The target is an Hpt domain-containing protein from Burkholderia cenocepacia, or possibly one domain of it: MHALLEKSLTQSLAGARDAVARNDINALRHELHSLRGAFATIHEHAVADAVGALQALVHEGDMVSFDARLAEVERLAREALRRRATQTPSV

The starting binder is a nanobody, numbered sequentially along its chain: QVQLQESGGGLVQAGGSLRLSCKASGITVSSYEMTWYRQAPGKERELVALIGRGGLTYTVDSVKGRFTISRDNVQNTVYLEMNNLKPEDTAVYYCNAQGPGLRGGYWGQGTQVTVSS

Here is the predicted structure of the unmutated complex.
Amino acid sequence: MHALLEKSLTQSLAGARDAVARNDINALRHELHSLRGAFATIHEHAVADAVGALQALVHEGDMVSFDARLAEVERLAREALRRRATQTPSV
Amino acid sequence: QVQLQESGGGLVQAGGSLRLSCKASGITVSSYEMTWYRQAPGKERELVALIGRGGLTYTVDSVKGRFTISRDNVQNTVYLEMNNLKPEDTAVYYCNAQGPGLRGGYWGQGTQVTVSS
């Protein structure tokens, strides 16, 4: 089980939501950058691309779909981690 | 009544080009985040490109430099210009409109793109 990856995902998503609540755009950009890099590194390109789309909209200040798109990122990410957990031997 | 109608799909040889259209009615495309998605058999639907309400475009890395999203506000239509097509681009392509308060937005029925090697 890659419980550390799931905990890190949960923390990054919470950090992104908190940054929005605080209107801290630099913190938000940092969290999204880290999240995109993490999933790109493990070759989960669908997740990384969904984060990249969100980064672009944040850069333009277009926040109307932020919650919906972040929820979709979460869905894709947790499905990706679940799939990898069932395919990867625990030792 | 909101409708998104995709067109322009078809069978094309590798290296070829297609332009997909998403004609909208019941909404104004410039008031929505317009996105192209694609879904190949047995795979999750994946993002391809978007155009934001302010006109910013984003294209995923796997098609960057080959695909271009654009919007014609007079025709109320969003386009996906696809060049240098590859067999891995084979999928059903869907148009999506997302705006404030929508839980997934509006979807078209899709158009099939098939790239033969």

The site on the target is mostly helical, with small side chains at G52, A53 and A56, a greasy L57, and charges at R36, D49, E60 and R69. A loop adds D62, V64 and S65. Every structure and binding effect here is computed, and none is measured. Each candidate is made from the working design, the best so far, and compared with it.

We begin in the binder's CDR2, where R53 makes a salt bridge and a backbone hydrogen bond to the target's D62 and rests against V64. Is R to N at position 53 better, worse or a tie? Worse, by prediction. Asparagine hardly reaches either residue, probably because it is short and has no charge to attract D62.

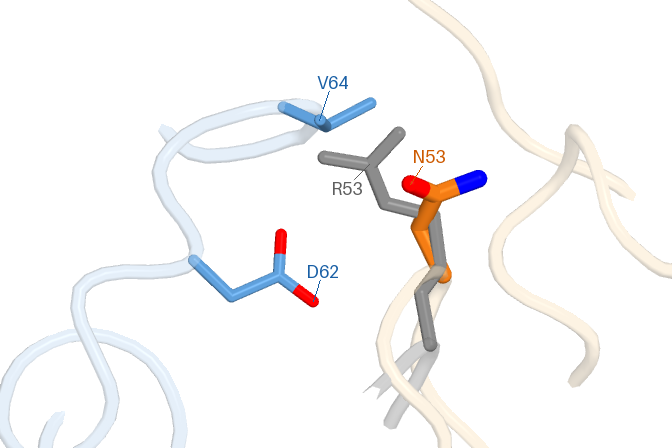
R to N at position 53 near the target's D62 and V64, with the old side chain gray, the new one orange and target residues blue. Each close-up shows one of several predicted models, with close polar atoms joined by dashes; the discussion ignores those that don't recur across predictions.

Would R to Y at position 53, facing the same D62 and V64, be positive, negative or null for predicted affinity? Negative, most likely. Tyrosine touches both and keeps the backbone bond, but the salt bridge is gone, which suggests that bulk alone is insufficient.

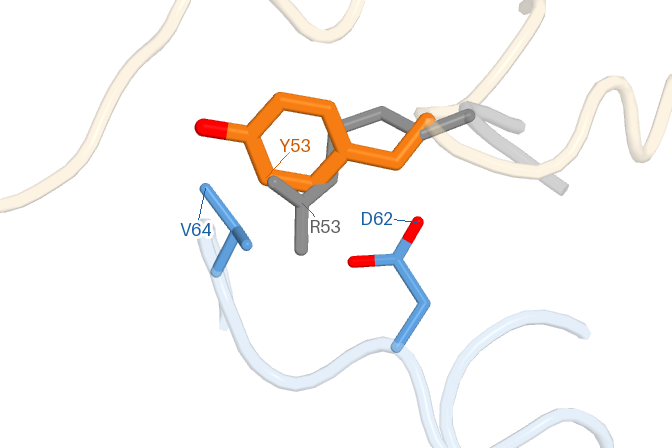
R to Y at position 53, with the target's D62 and V64.

In CDR3, the binder's P100 lies against the target's V64. Could you tell me whether P to L at position 100 gains or loses affinity? It is predicted to gain. Leucine only grazes V64 in this model, so the contacts do not explain why. L100 joins the working design.

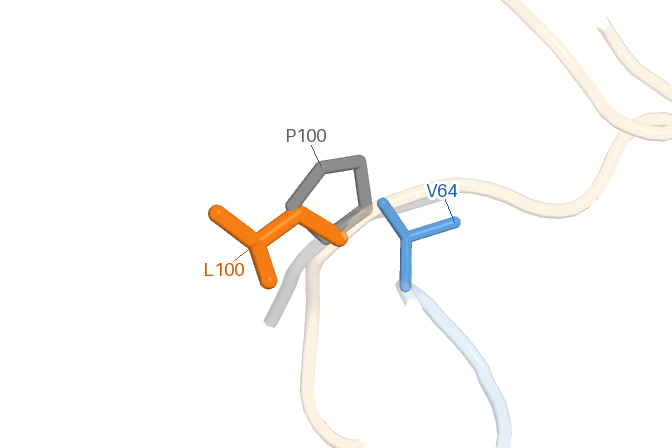
P to L at position 100, with the target's V64.

The binder's Y58, in CDR2, covers the target's G52, A53 and A56 and hydrogen-bonds to R36. How would you tag Y to F at position 58? Better, the prediction says, and we keep it. The ring covers the same patch without the hydrogen bond, and the binder's L47 settles against A53. The hydroxyl appears dispensable on this largely nonpolar surface.

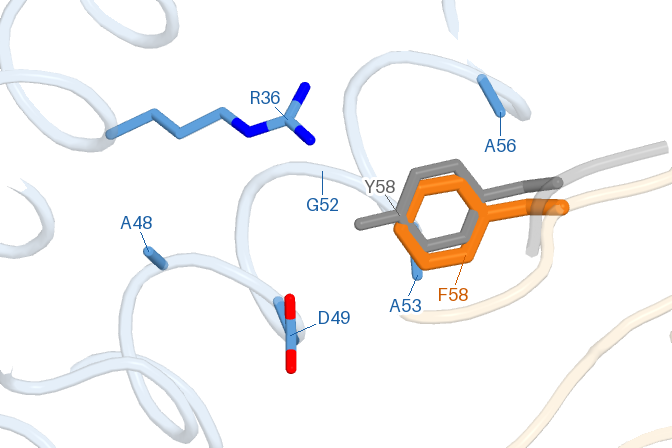
Y to F at position 58, with the target's R36, G52, A53 and A56.

In CDR1, the binder's E33 forms a salt bridge with the target's R69, hydrogen-bonds to S65 and touches L57, V64 and the like-charged D62. How would you rate E to K at position 33? Strongly negative for predicted affinity, with no reliable pose emerging. Lysine might suit D62, but it would probably repel R69.

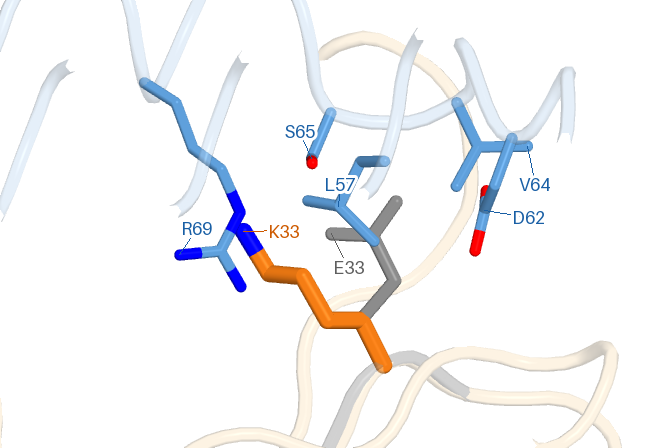
E to K at position 33, overlaid on the earlier pose, with the target's D62, S65 and R69.

The binder's R53 still holds the target's D62 and V64, and now also makes a backbone hydrogen bond to E60. Does R to Y at position 53 gain or lose in this setting? It loses heavily in the prediction, and the binder cannot be placed with confidence. The missing salt bridge is again a plausible cause.

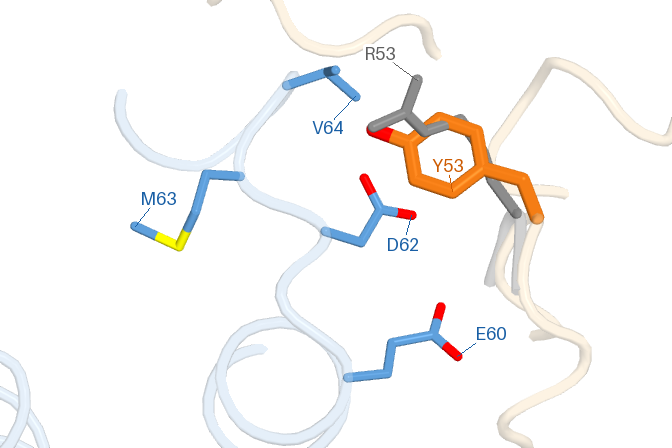
R to Y at position 53, overlaid on the earlier pose, with the target's E60, D62 and V64.

What about R to K at position 53, beside the same E60, D62 and V64: better, worse or a tie? Far worse, as computed. Lysine is positive, yet it scarcely meets D62 or V64, and the binder's E33 and L47 also lose packing. Arginine's reach and broad, flat tip seem to matter along with its charge.

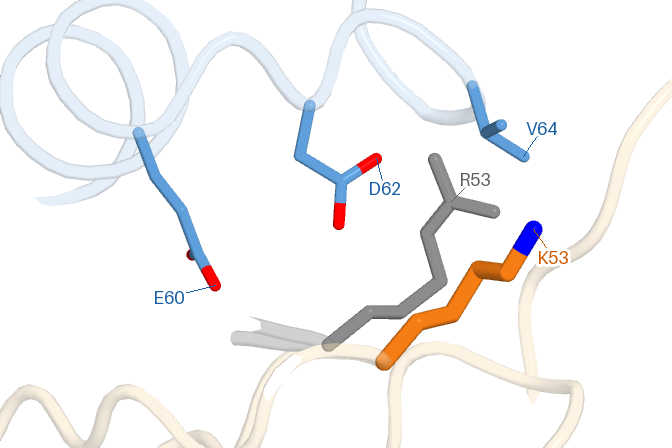
R to K at position 53, with the target's E60, D62 and V64.

The binder's L56 leans on the target's A56 and E60, with a backbone hydrogen bond to E60, while F58 covers G52, A53 and A56. Are L to Y at position 56 and F to M at position 58 together positive, negative or null? Negative, the model suggests. Both new residues pack where the old ones did, but binder positions 53, 54 and 56 lose their backbone bonds to E60. The loop may have shifted, though neither replacement can be singled out.

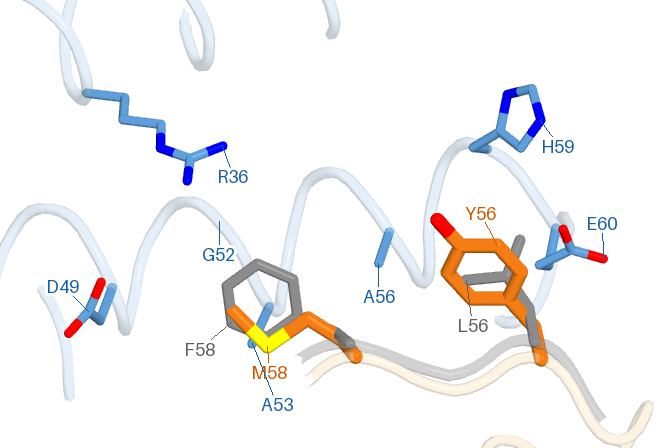
L to Y at position 56 and F to M at position 58, with the target's G52, A53, A56 and E60.

Return to the binder's E33, which pairs with the target's R69 and S65 and touches L57, D62 and V64. Does E to N at position 33 gain or lose affinity? It is expected to lose a great deal. Only the hydrogen bond to S65 survives, so a shorter, neutral side chain apparently cannot do glutamate's work.

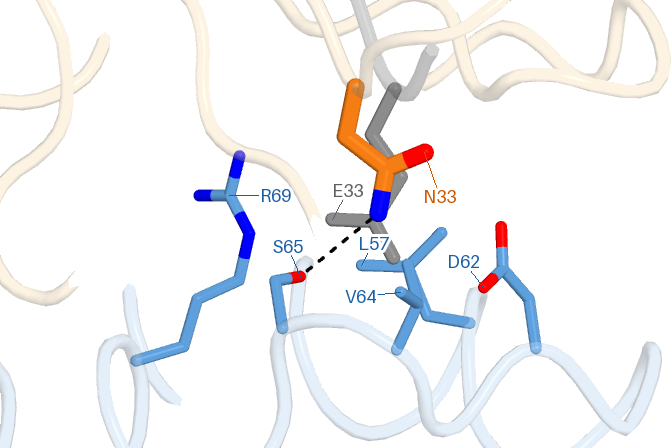
E to N at position 33, with the target's L57, S65 and R69.

The binder's G54 makes a backbone hydrogen bond to the target's E60, and L100 now rests on V64. Which tag fits G to D at position 54 combined with L to F at position 100? Far worse, by prediction, and no trustworthy pose results. Aspartate could repel E60, or phenylalanine could crowd V64, and this candidate cannot separate the two.

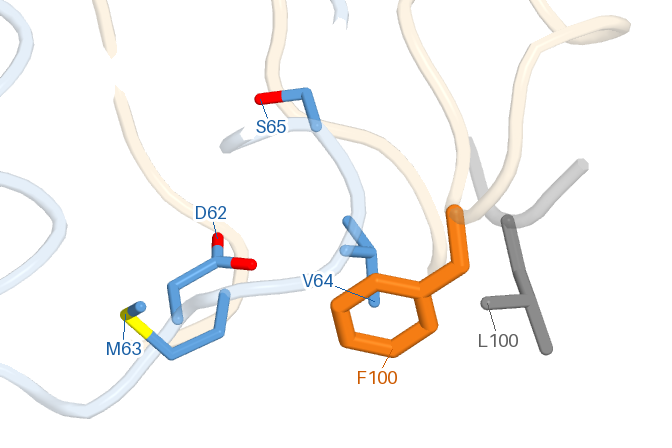
L to F at position 100, overlaid on the earlier pose, with the target's D62, V64 and S65.

Besides its polar partners R69 and S65, the binder's E33 touches the target's greasy L57 and V64. How does E to L at position 33 rate? Strongly negative, most likely, as the model finds no convincing pose. Leucine can offer packing, but presumably that cannot replace a salt bridge and a hydrogen bond.

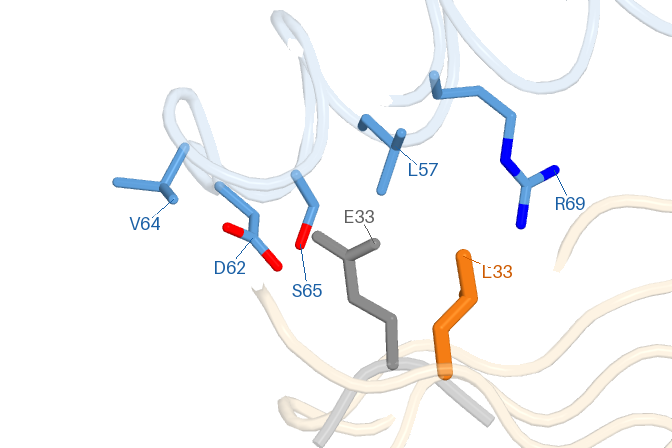
E to L at position 33, with the target's L57, V64, S65 and R69.

The binder's L56 contacts the target's A56 and E60, and L100 contacts V64. Do L to S at position 56 and L to I at position 100 together gain or lose? They gain predicted affinity, and both are carried forward. Serine adds a side-chain hydrogen bond to E60, the binder's G55 adds a backbone one, and isoleucine stays on V64. Elsewhere, the binder's T35 lets go of R69, L50 leaves A53, and L47 moves from A53 to D49. A closer hold on E60 may outweigh those losses, but the credit belongs to the pair.

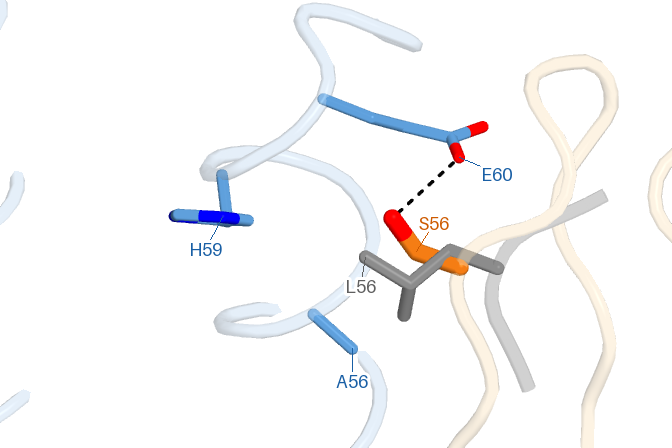
L to S at position 56, with the target's A56, H59 and E60.

The binder's own G52, in CDR2, only brushes the target's L57, E60 and D62. Is G to R at position 52 better, worse or a tie? Far worse in the computation, with no dependable pose. Despite the nearby acids, there is probably no room for so large a side chain.

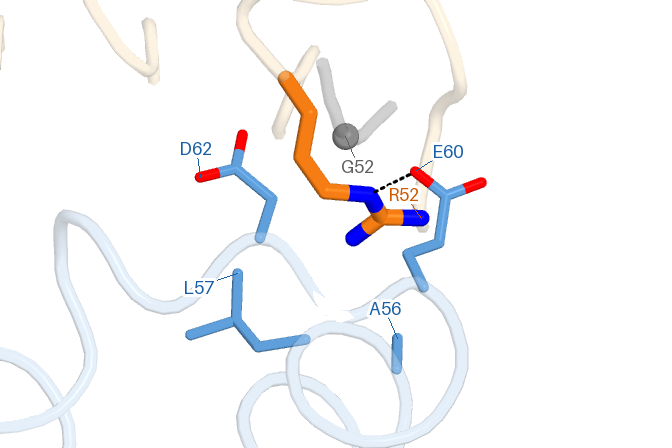
G to R at binder position 52, with the target's L57, E60 and D62.

The binder's G55 hydrogen-bonds through its backbone to the target's E60. Is G to S at position 55 positive, negative or null for predicted affinity? Null, most likely. Serine keeps that bond and adds no contact, which may be why little changes. The working design retains glycine.

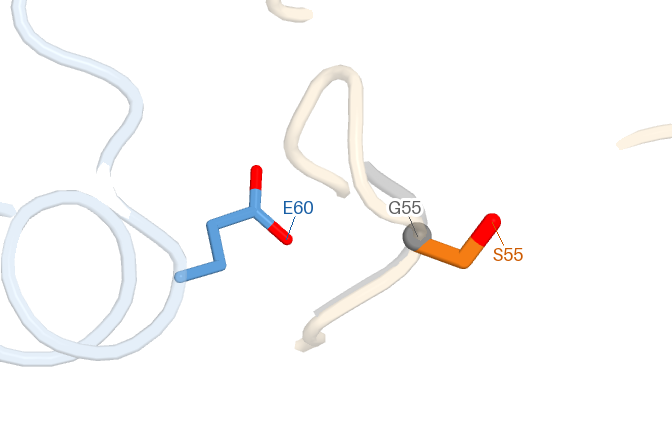
G to S at position 55, with the target's E60.

The binder's F58 now lies on the target's D49, G52 and A53. Does F to Y at position 58 gain or lose affinity? Neither, according to the model, so F58 stays. Tyrosine adds hydrogen bonds to R36 and D49, but these may only repay the cost of taking polar groups out of water. As before, the hydroxyl brings no predicted advantage.

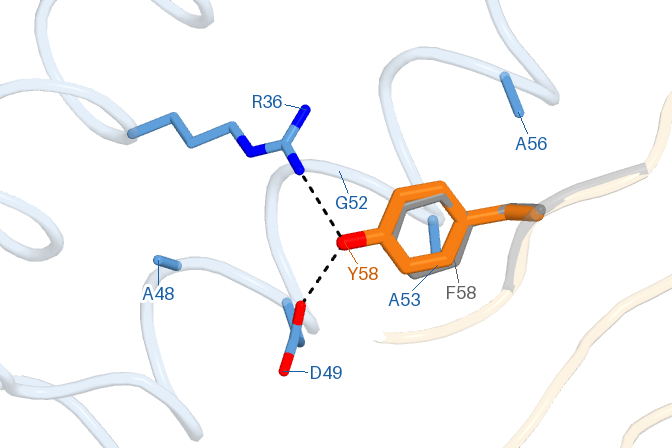
F to Y at position 58, with the target's R36, D49, G52 and A53.

The binder's G54 still has its backbone bond to the target's E60. How would you tag G to D at position 54 on its own? Far worse, by prediction, and the pose becomes uncertain. An acid beside E60, or the loss of glycine's flexibility, could be responsible. This replacement may also account for the earlier paired result, leaving phenylalanine at position 100 unjudged.

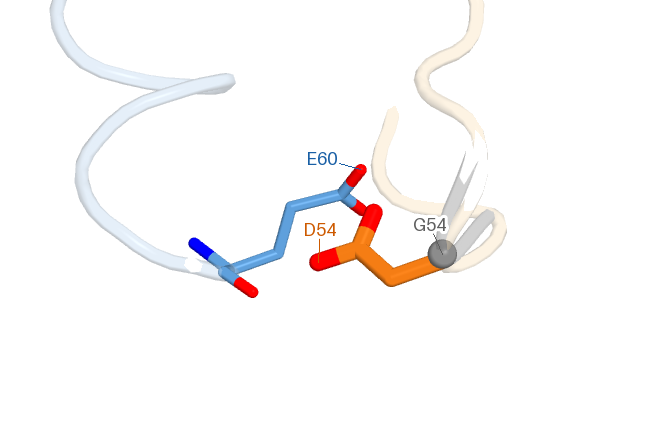
G to D at position 54, overlaid on the earlier pose, with the target's E60.

In the present working design, the binder's E33 still engages the target's R69 and S65, beside L57, D62 and V64. How does E to L at position 33 rate here? Strongly negative for computed affinity, again without a credible pose. The likely reason is that R69 loses its charged partner.

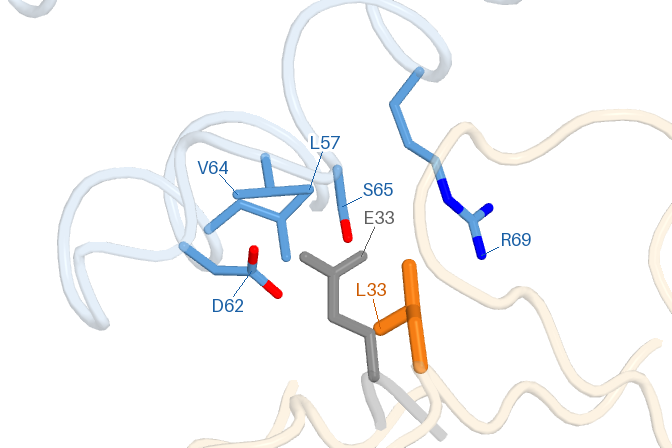
E to L at position 33, with the target's L57, D62, S65 and R69.

The best design overall carries S56, F58 and I100, has a confidently modelled interface, and is predicted to bind far better than the start: QVQLQESGGGLVQAGGSLRLSCKASGITVSSYEMTWYRQAPGKERELVALIGRGGSTFTVDSVKGRFTISRDNVQNTVYLEMNNLKPEDTAVYYCNAQGIGLRGGYWGQGTQVTVSS

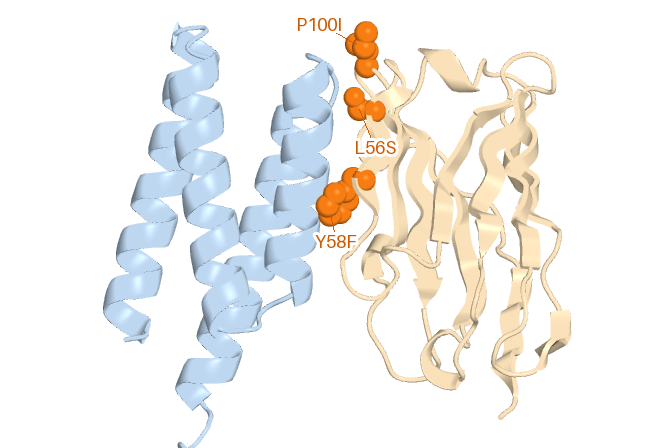
The whole final complex, with the target pale blue, the binder pale orange and side chains that differ from the start as orange spheres.

So what does this target want? The predictions favor glutamate at binder position 33, facing the target's R69 and S65, and arginine at 53, facing D62 and V64. Every replacement tried at either position loses ground, even lysine for arginine. They also favor a CDR2 loop whose backbone grips the target's E60, with glycine at binder positions 52 and 54 and glycine or serine at 55.

Binder position 58 suits an aromatic ring over the target's G52 and A53, with no need for a hydroxyl. Serine at 56, bonding to E60, and a branched nonpolar isoleucine at 100, against V64, are favored as a pair. The changes to avoid, on these predictions, are breaking either salt bridge, crowding position 52 and putting an acid at 54.